The site to be covered on this ankyrin repeat domain-containing protein from Dickeya fangzhongdai is made of loops, in which nonpolar side chains lie among charged groups and exposed backbone. A binder has to bury the former while leaving the latter either solvated or paired. The candidate here is a helical minibinder of 81 residues, and each step mutates the running best and is compared with it. None of these binders has been made or assayed, so all structures and binding effects are predictions.

Target sequence: MRENNSDEFISWLVFNASYSESKDYIVGIDINRVNSEGKNALFYADYDKSKLLIECGIDVNKVDIDGNNALYRANYDKALLLIKNGINVNQINRDGENALFVSDYRTSVLLIEYGVNINQVDVYGRNSLFSCDHKKGMFLIEKGIDTKQKNILFGEMALDVFYYKSKCEIF

Starting binder sequence: DSDEDELSAESYVERMRKDVMEIKVLLKKIRQGEGSEESIERIVEIVKRSGSRKLKDRVVKVAEKMNNEPAKELLRALDEI

The two are predicted to dock like this:
């Protein structure tokens, strides 16, 4: 059970073991093991297990092979937990994105409250407005995102891409 | 912490942005029908070197909006990699 043992261990710890089993098992093991994607258990854990893992000293700022930390996939409650425990809100992945690029509306509100760079531009010249739903996009505009930011290869403005996408979702 | 191993996320992003900007310039030349063989060769080299499927797909989408023979040649060359 060679390289895949880390995947099975993380899966068991996060999804199969009870809270009590997880707490007992974590004592005396390397909680910071990573899978083939460079992710530790914090990437996958729900809120309650994330809280346990953090209390037991997991590396909150572990970065996977794509340059993401655990904030990139966190729902609102987990994101708040991670932020309060020192995760880098402005981690930039290999595409030049921060977590605001991939967060849902509720989490985006939180990220901006805690100082995410709304002006982050990815390697393609896109800010977060290029790829968000209507509610998130209206919030980002209210918070002053650059609506005239142009993507590099198409020369399209963020507002135009957002507006077109919103009309397509209606129909 | 060696300089030789150091393509940090910031260095990778900076290189990738420079590559995307160069491709933009080359794609403009292809749109205009100028320097198309050399431009095609350079775009293919950058896309291949990057190993980025996202970059390849985005370049293909731009070229598909062009309606000229150099763009069709670029699309054929990209399909081979």
């Amino acid at each position: 059970m060679r390289e895949n043992n880390s995947d099975e261990f993380i899966s068991w710890l996060v999804f199969n073991a009870s809270y009590s089993e997880s707490k007992d098992y974590i004592v005396g093991i390397d909680i910071n093991r990573v899978n083939s994607e460079g992710k530790n258990a914090l990437f996958y854990a729900d809120y309650d297990k994330s809280k346990l893992l953090i209390e037991c000293g997991i590396d909150v700022n572990k970065v996977d092979i794509d340059g993401n930390n655990a904030l990139y996939r966190a729902n609102y409650d987990k994101a708040l937990l991670l932020i309060k425990n020192g995760i880098n809100v402005n981690q930039i992945n290999r595409d030049g994105e921060n977590a605001l690029f991939v967060s849902d509306y509720r989490t985006s509100v939180l990220l901006i409250e805690y100082g995410v760079n709304i002006n982050q531009v990815d390697v393609y010249g896109r800010n977060s407005l290029f790829s968000c739903d209507h509610k998130k996009g209206m919030f980002l505009i209210e918070k002053g995102i650059d609506t005239k930011q142009k993507n590099i290869l198409f020369g399209e403005m963020a507002l135009d891409v957002f507006y077109y996408k919103s009309k397509c979702e209606i129909f | 912490d060696s300089d030789e191993d150091e393509l940090s996320a910031e260095s990778y992003v900076e290189r990738m942005r420079k590559d995307v900007m160069e491709i933009k310039v080359l794609l403009k030349k292809i749109r205009q029908g100028e320097g198309s063989e050399e431009s095609i060769e350079r775009i293919v080299e950058i896309v291949k070197r990057s190993g980025s499927r996202k970059l390849k797909d985005r370049v293909v989408k731009v070229a598909e909006k062009m309606n000229n023979e150099p763009a069709k040649e670029l699309l054929r060359a990209l399909d081979e990699i």

## Step 1: Lys54Ile/Arg58Lys

The Lys54Ile/Arg58Lys variant is predicted to lose much of its affinity for the target. In the starting binder, Lys54 of helix 3 forms a salt bridge with target Asp95, while Arg58 lies against target Tyr124 and the like-charged Arg126. The variant cannot be placed reliably on the target. Isoleucine cannot form the salt bridge, a plausible cause, although the mutations are not tested separately. The starting design is retained.

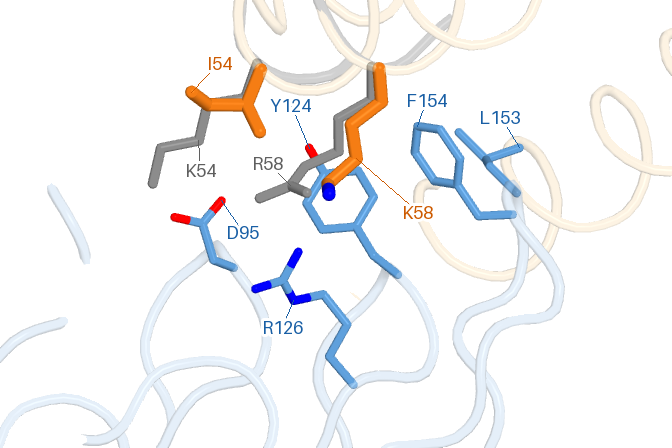
Lys54Ile/Arg58Lys overlaid on the earlier pose, with old side chains in gray, new ones in orange and target Asp95, Tyr124, Arg126, Leu153 and Phe154 in blue. These views use one predicted model apiece and draw its polar contacts as dashes; the description keeps to bonds found in a majority of the models.

## Step 2: Arg17Glu/Ile23Leu/Leu27Met

Modelled against the target, Arg17Glu/Ile23Leu/Leu27Met shows a large loss in affinity and is discarded. Arg17, on binder helix 1, donates hydrogen bonds to the backbone of target Val121 and Asp122, whereas binder Ile23 and Leu27 only graze target Leu153. No dependable binding mode emerges for the variant. Glutamate cannot act as a donor to backbone carbonyls, which makes Arg17Glu the leading suspect.

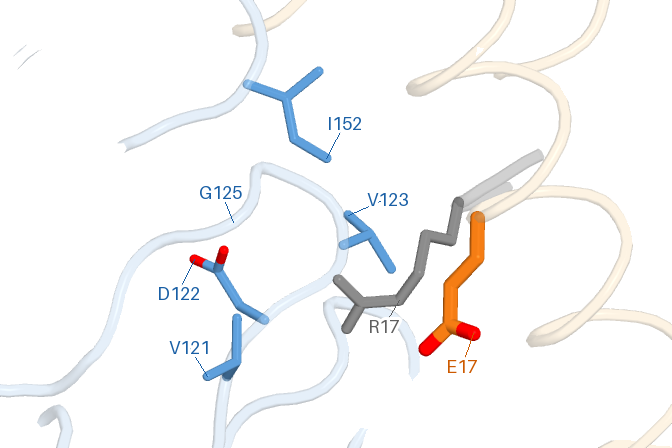
Arg17Glu overlaid on the earlier pose, near target Val121, Asp122 and Val123.

## Step 3: Leu7Tyr/Lys24Ala/Leu27Ala

Relative to the running best, Leu7Tyr/Lys24Ala/Leu27Ala is predicted to favor complex formation, and all three mutations are carried forward. On helix 1, Ala24 keeps the contact that lysine makes with target Ile152. Binder positions 7, in a loop, and 27 give up marginal contacts with target Arg94 and Leu153, respectively. No new contact explains the gain, though removing a flexible, charged side chain from beside a nonpolar patch may help.

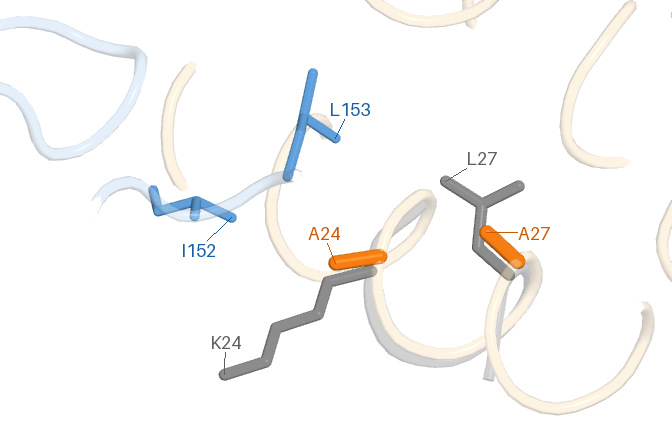
Lys24Ala and Leu27Ala with target Ile152 and Leu153.

## Step 4: Val20Thr/Lys54Arg

Following Val20Thr/Lys54Arg, the binder is expected to bind more weakly, so neither mutation is kept. Thr20 on helix 1 sits where valine does, against target Tyr124, Ile152 and Leu153. Binder Arg54 preserves the salt bridge to target Asp95 and also reaches Tyr124. Since the contacts survive, the cost may lie in burying a hydroxyl or in accommodating the bulkier guanidinium group.

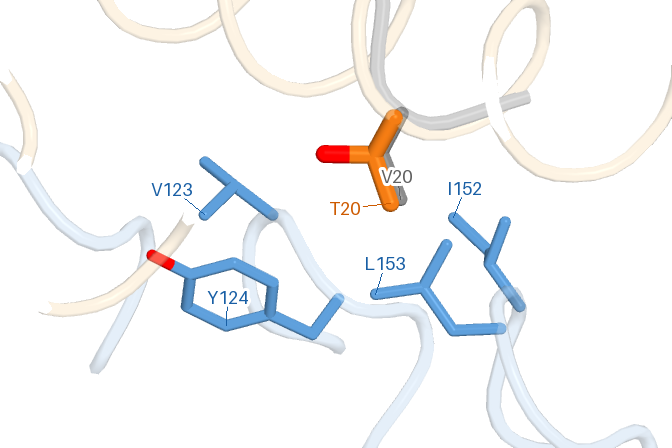
Val20Thr among target Val123, Tyr124, Ile152 and Leu153.

## Step 5: Val20Leu

For the Val20Leu variant, predicted binding deteriorates sharply. Binder Val20 nestles among target Tyr124, Ile152 and Leu153, and with leucine the model finds no well-defined complex. Both residues are hydrophobic, so shape is the likely issue: leucine is longer and branches farther from the backbone, and the space appears too tight for it. Valine stays.

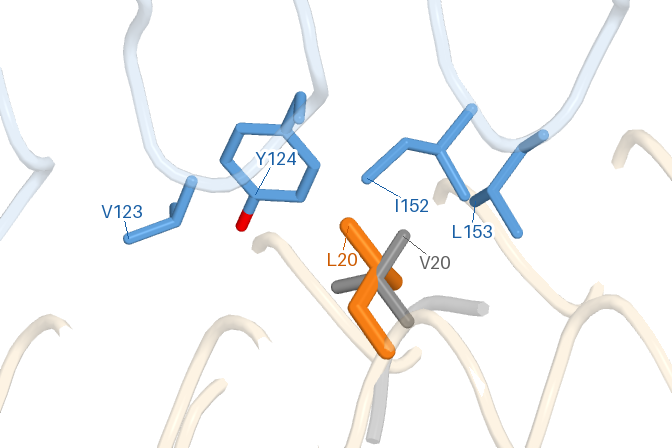
Val20Leu among target Val123, Tyr124, Ile152 and Leu153.

## Step 6: Tyr12Phe

The model estimates that Tyr12Phe leaves binding about the same. Either ring at this helix 1 position rests against target Arg94, which suggests that the tyrosine hydroxyl contributes little. The running best keeps Tyr12.

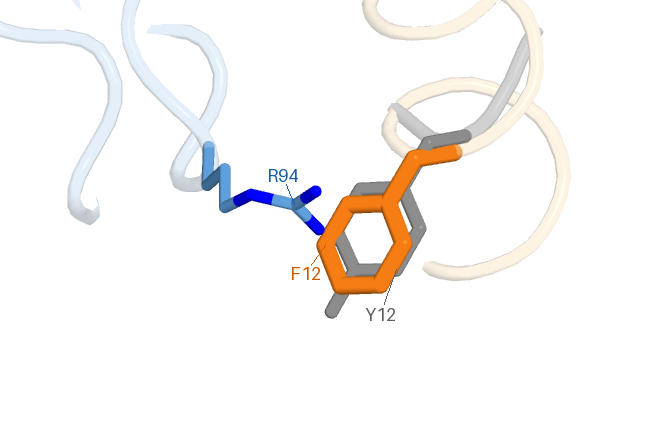
Tyr12Phe beside target Arg94.

## Step 7: Ala9Pro/Val13Ala

The Ala9Pro/Val13Ala variant is predicted to gain affinity and becomes the running best. Binder Ala9 has no stable contact, but Pro9 meets target Gly67 and Asn93. Binder Val13 presses on target Gly96 and Val123, whereas Ala13 only brushes Val123 and the stretch from Asn93 to Gly96. Binder Glu10 also gains contact with target Ile92. A smaller residue 13 may let the start of helix 1, where proline is readily tolerated, settle closer, but neither mutation can be credited alone.

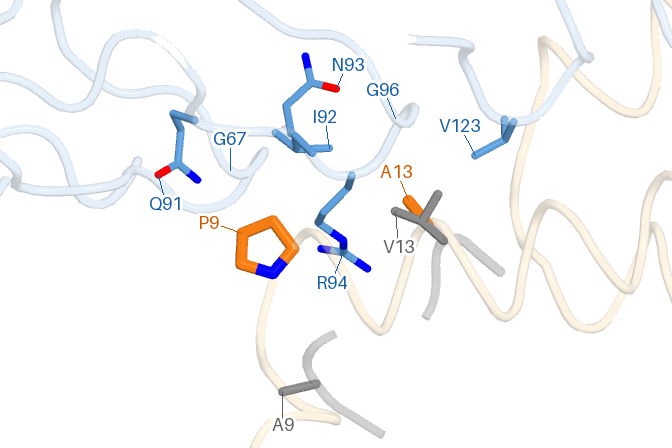
Ala9Pro/Val13Ala with target Gly67, Ile92, Asn93, Arg94, Gly96 and Val123.

## Step 8: Arg17Val/Val20Ile/Leu55Val

Evaluated against the target, Arg17Val/Val20Ile/Leu55Val gives a large computed loss in affinity and is dropped. In the running best, Arg17 lies along target Val123 and Ile152, Val20 fills its nonpolar niche, and Leu55 on helix 3 makes a backbone hydrogen bond to target Tyr124. The variant has no trustworthy placement. Lost reach at position 17, crowding at 20 and the modest helix propensity of β-branched residues could each contribute.

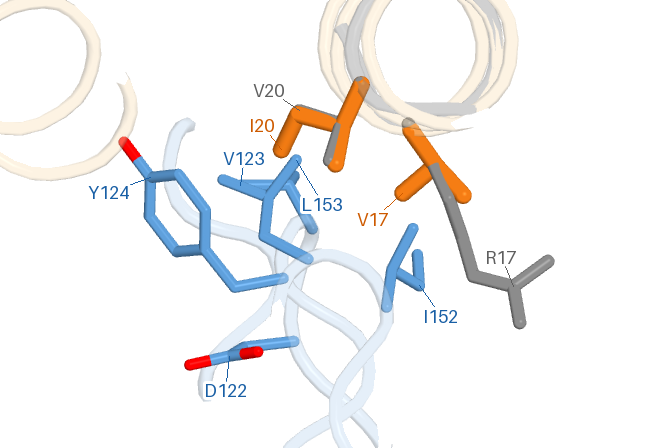
Arg17Val and Val20Ile overlaid on the earlier pose, near target Val123, Tyr124, Ile152 and Leu153.

## Step 9: Pro9Lys/Glu10Leu/Tyr12Gln

Compared with the running best, Pro9Lys/Glu10Leu/Tyr12Gln seems in the model to disfavor complex formation strongly, and it is set aside. Binder Lys9 loses the contacts of proline with target Gly67 and Asn93, and binder Leu10 no longer holds target Ile92. Gln12 still meets target Arg94. The start of helix 1 thus appears to lose its footing, though the share of each mutation is unknown.

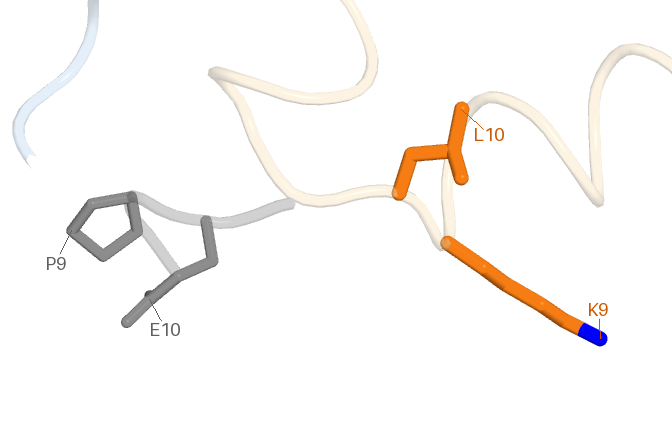
Pro9Lys and Glu10Leu, with the earlier binder overlaid on the new pose and no target residue near enough to draw.

## Step 10: Leu55Phe

After Leu55Phe, the binder is predicted to hold the target more weakly. The backbone hydrogen bond from binder position 55 to target Tyr124 gives way to packing against that residue. The larger ring plausibly disturbs the hydrogen-bond geometry without repaying the loss. Leucine is retained.

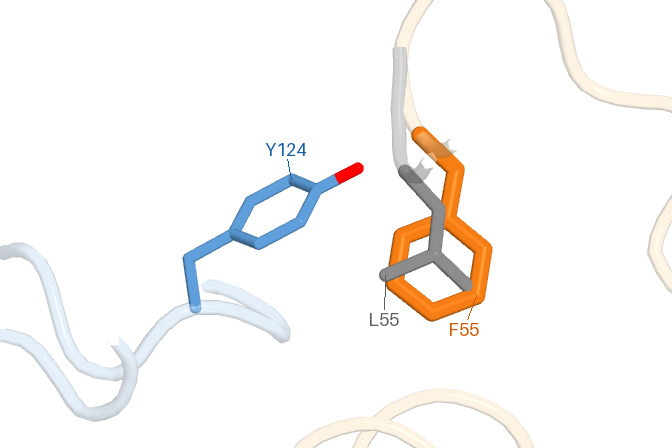
Leu55Phe beside target Tyr124.

## Step 11: Glu10Met/Ala13Gly/Lys54Pro

For Glu10Met/Ala13Gly/Lys54Pro, modelled binding deteriorates greatly, and the running best stands. Binder Met10 loses target Ile92, and Gly13 only skims target Arg94 and Val123. Binder Pro54 forfeits the salt bridge with target Asp95 and scarcely reaches Tyr124. Elsewhere, binder Pro9 and Arg17 lose their packing against target Asn93 and Val123, respectively. The missing charge and a helix loosened by glycine may both underlie this widespread change.

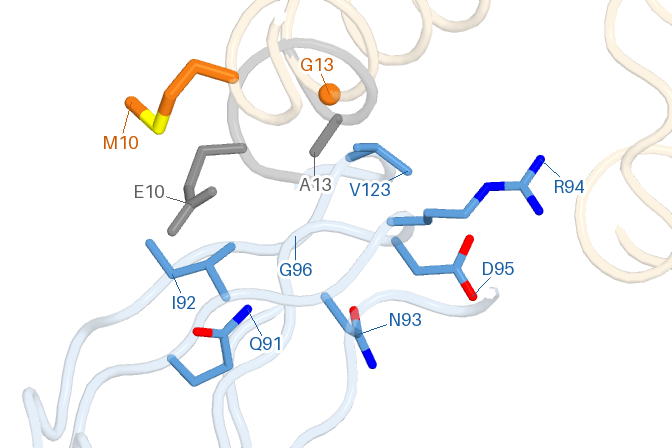
Ala13Gly and Glu10Met with the target loop from Gln91 to Gly96 and target Val123.

## Step 12: Tyr12Leu/Val20Ala/Lys61Arg

The model estimates that Tyr12Leu/Val20Ala/Lys61Arg greatly diminishes binding, so it is not adopted. Beforehand, binder Tyr12 contacts target Arg94, Lys61 on helix 3 contacts target Phe154, and Val20 sits among target Tyr124, Ile152 and Leu153. Afterward the arrangement is too uncertain to assign contacts. Alanine may underfill the space that leucine seems to overfill, but the other mutations could also matter.

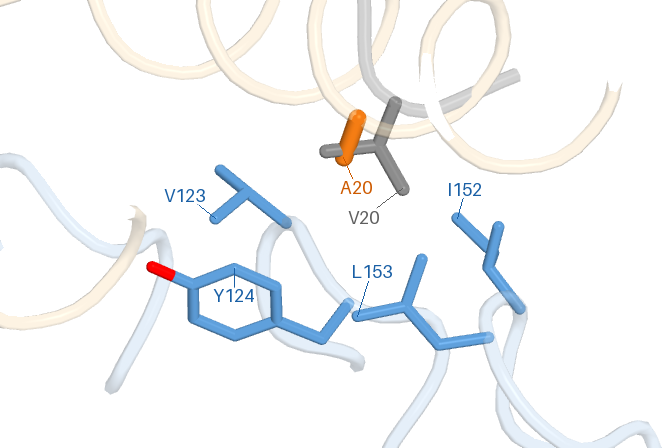
Val20Ala among target Val123, Tyr124, Ile152 and Leu153.

## Step 13: Arg17Lys

The Arg17Lys variant is expected to keep roughly the affinity of the running best. Lysine lies on target Val123 and Ile152 as arginine does, so a long, positively charged side chain of either kind seems adequate. Added packing of binder Ala13 on target Arg94 and of binder Arg58 on target Arg126 brings no evident benefit. Arg17 remains.

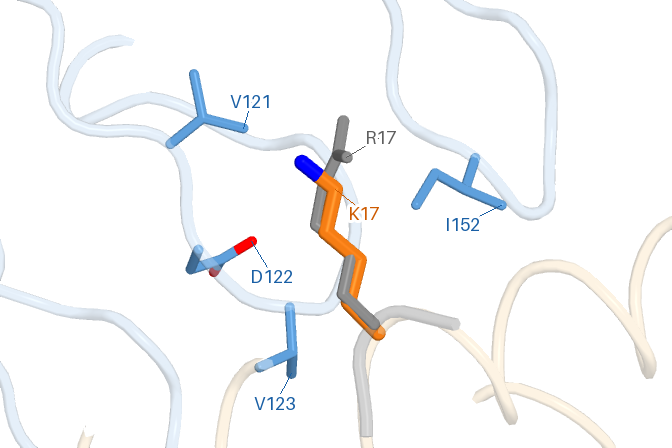
Arg17Lys with target Val121, Asp122, Val123 and Ile152.

## Step 14: Arg58Glu

Modelled against the target, Arg58Glu shows a gain in affinity and is carried forward. Binder Arg58 rests on target Tyr124 but holds its positive charge close to target Arg126. Glutamate keeps the tyrosine contact and forms a salt bridge with that arginine. The mutation stands alone here, and exchanging repulsion for attraction is the most direct explanation.

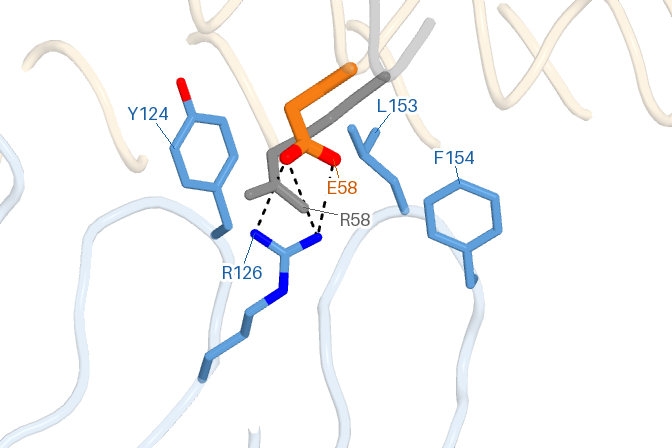
Arg58Glu with target Tyr124, Arg126, Leu153 and Phe154.

## Step 15: Met16Ile/Val20Thr

Relative to the running best, Met16Ile/Val20Thr is predicted to leave complex formation essentially unaffected, and it is not kept. Ile16 on helix 1 covers target Val123 as methionine does. Thr20 retains the packing of valine and adds a hydrogen bond to the target Val123 backbone, which may offset burial of its hydroxyl. Binder Arg31 gains a hydrogen bond to the backbone of target Leu153, and binder Lys54 shifts its packing from target Tyr124 to Asp95.

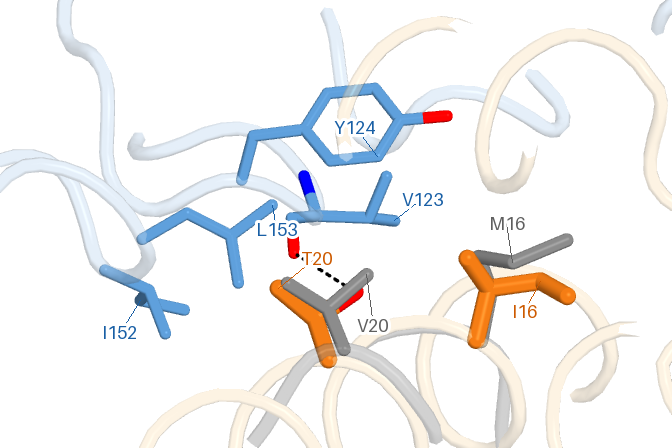
Met16Ile/Val20Thr with target Val123, Tyr124, Ile152 and Leu153.

## Step 16: Arg17Lys/Lys65Gln

Following Arg17Lys/Lys65Gln, the binder is computed to bind about as strongly as before, and the running best is unchanged. Arg17 here hydrogen-bonds to the backbone of target Val121 and Asp122. Lysine loses these bonds but stays on target Val123 and adds Ile152. On helix 3, Gln65 lies against target Phe154 just as lysine does, suggesting that this contact needs no charge.

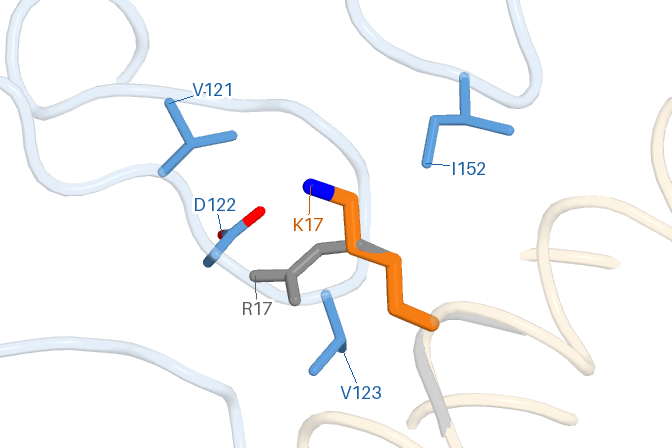
Arg17Lys beside target Val121, Asp122, Val123 and Ile152.

## Step 17: Leu55Phe

For Leu55Phe, now in the presence of binder Glu58, predicted binding deteriorates. As in step 10, packing replaces the backbone hydrogen bond to target Tyr124, and this time binder Lys54 also loses contact with that tyrosine. The repetition supports the inference that an aromatic ring fits poorly here, and Leu55 stays.

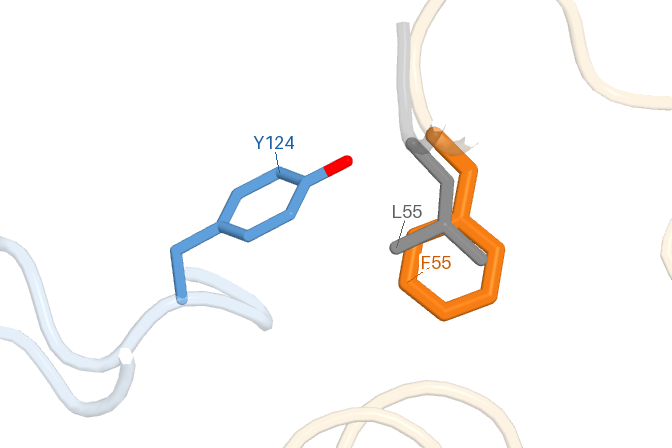
Leu55Phe next to target Tyr124.

## Step 18: Val20Thr/Lys54Arg

The model estimates that Val20Thr/Lys54Arg diminishes binding of the current running best, and the pair is rejected. Thr20 keeps its packing and hydrogen-bonds to the target Val123 backbone. Binder Lys54 pairs with target Glu97 and touches Tyr124; arginine does both and adds a salt bridge to target Asp95, but approaches the like-charged target Arg126. Because Thr20 is tolerated in step 15, Arg54 is the likelier cause, although it is never tested alone.

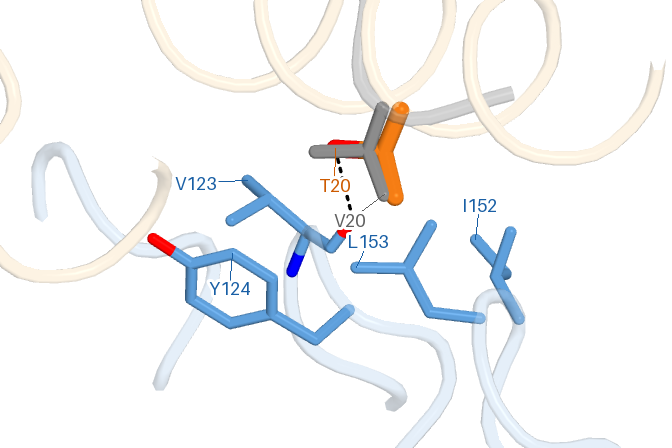
Val20Thr with target Val123, Tyr124, Ile152 and Leu153.

## The final design

The best design overall is that of step 14, which carries Leu7Tyr/Ala9Pro/Val13Ala/Lys24Ala/Leu27Ala/Arg58Glu. It is predicted to bind far better than the starting design, and its interface is modelled with confidence.

Final binder sequence: DSDEDEYSPESYAERMRKDVMEIAVLAKKIRQGEGSEESIERIVEIVKRSGSRKLKDEVVKVAEKMNNEPAKELLRALDEI

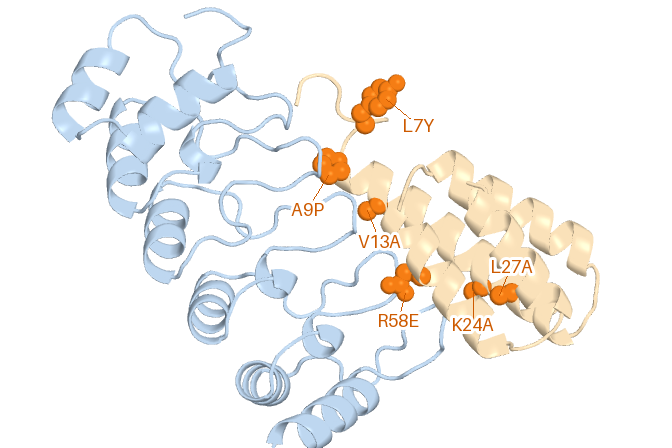
The whole final complex, with the target in pale blue, the binder in pale orange and side chains that differ from the start as orange spheres.

## What the target wants from a binder

The predictions favor a closely fitted nonpolar center over target Val123, Tyr124, Ile152, Leu153 and Phe154, supplied by binder Met16, Val20, Met21 and Val62. Position 20 appears to need a small β-branched residue: valine serves, threonine is tolerated alongside Ile16, and leucine is strongly disfavored. Isoleucine and alanine there occur only in combinations that fare badly.

On helix 3, the predictions favor complementary charges, with glutamate at 58 facing target Arg126 and lysine at 54 near target Asp95 and Glu97. Leucine at 55 preserves the backbone hydrogen bond to target Tyr124. On helix 1, they favor Pro9 together with Ala13, an aromatic ring at 12 against target Arg94, and arginine or lysine at 17. Alanines at 24 and 27 are favored as a group with Tyr7, while position 65 accepts lysine or glutamine against target Phe154.

The changes to avoid are added bulk at 20, an aromatic ring at 55 and a positive charge at 58. With less certainty, since they come only in combinations, the same holds for replacing Pro9 or Lys54 and for an acidic or short side chain at 17.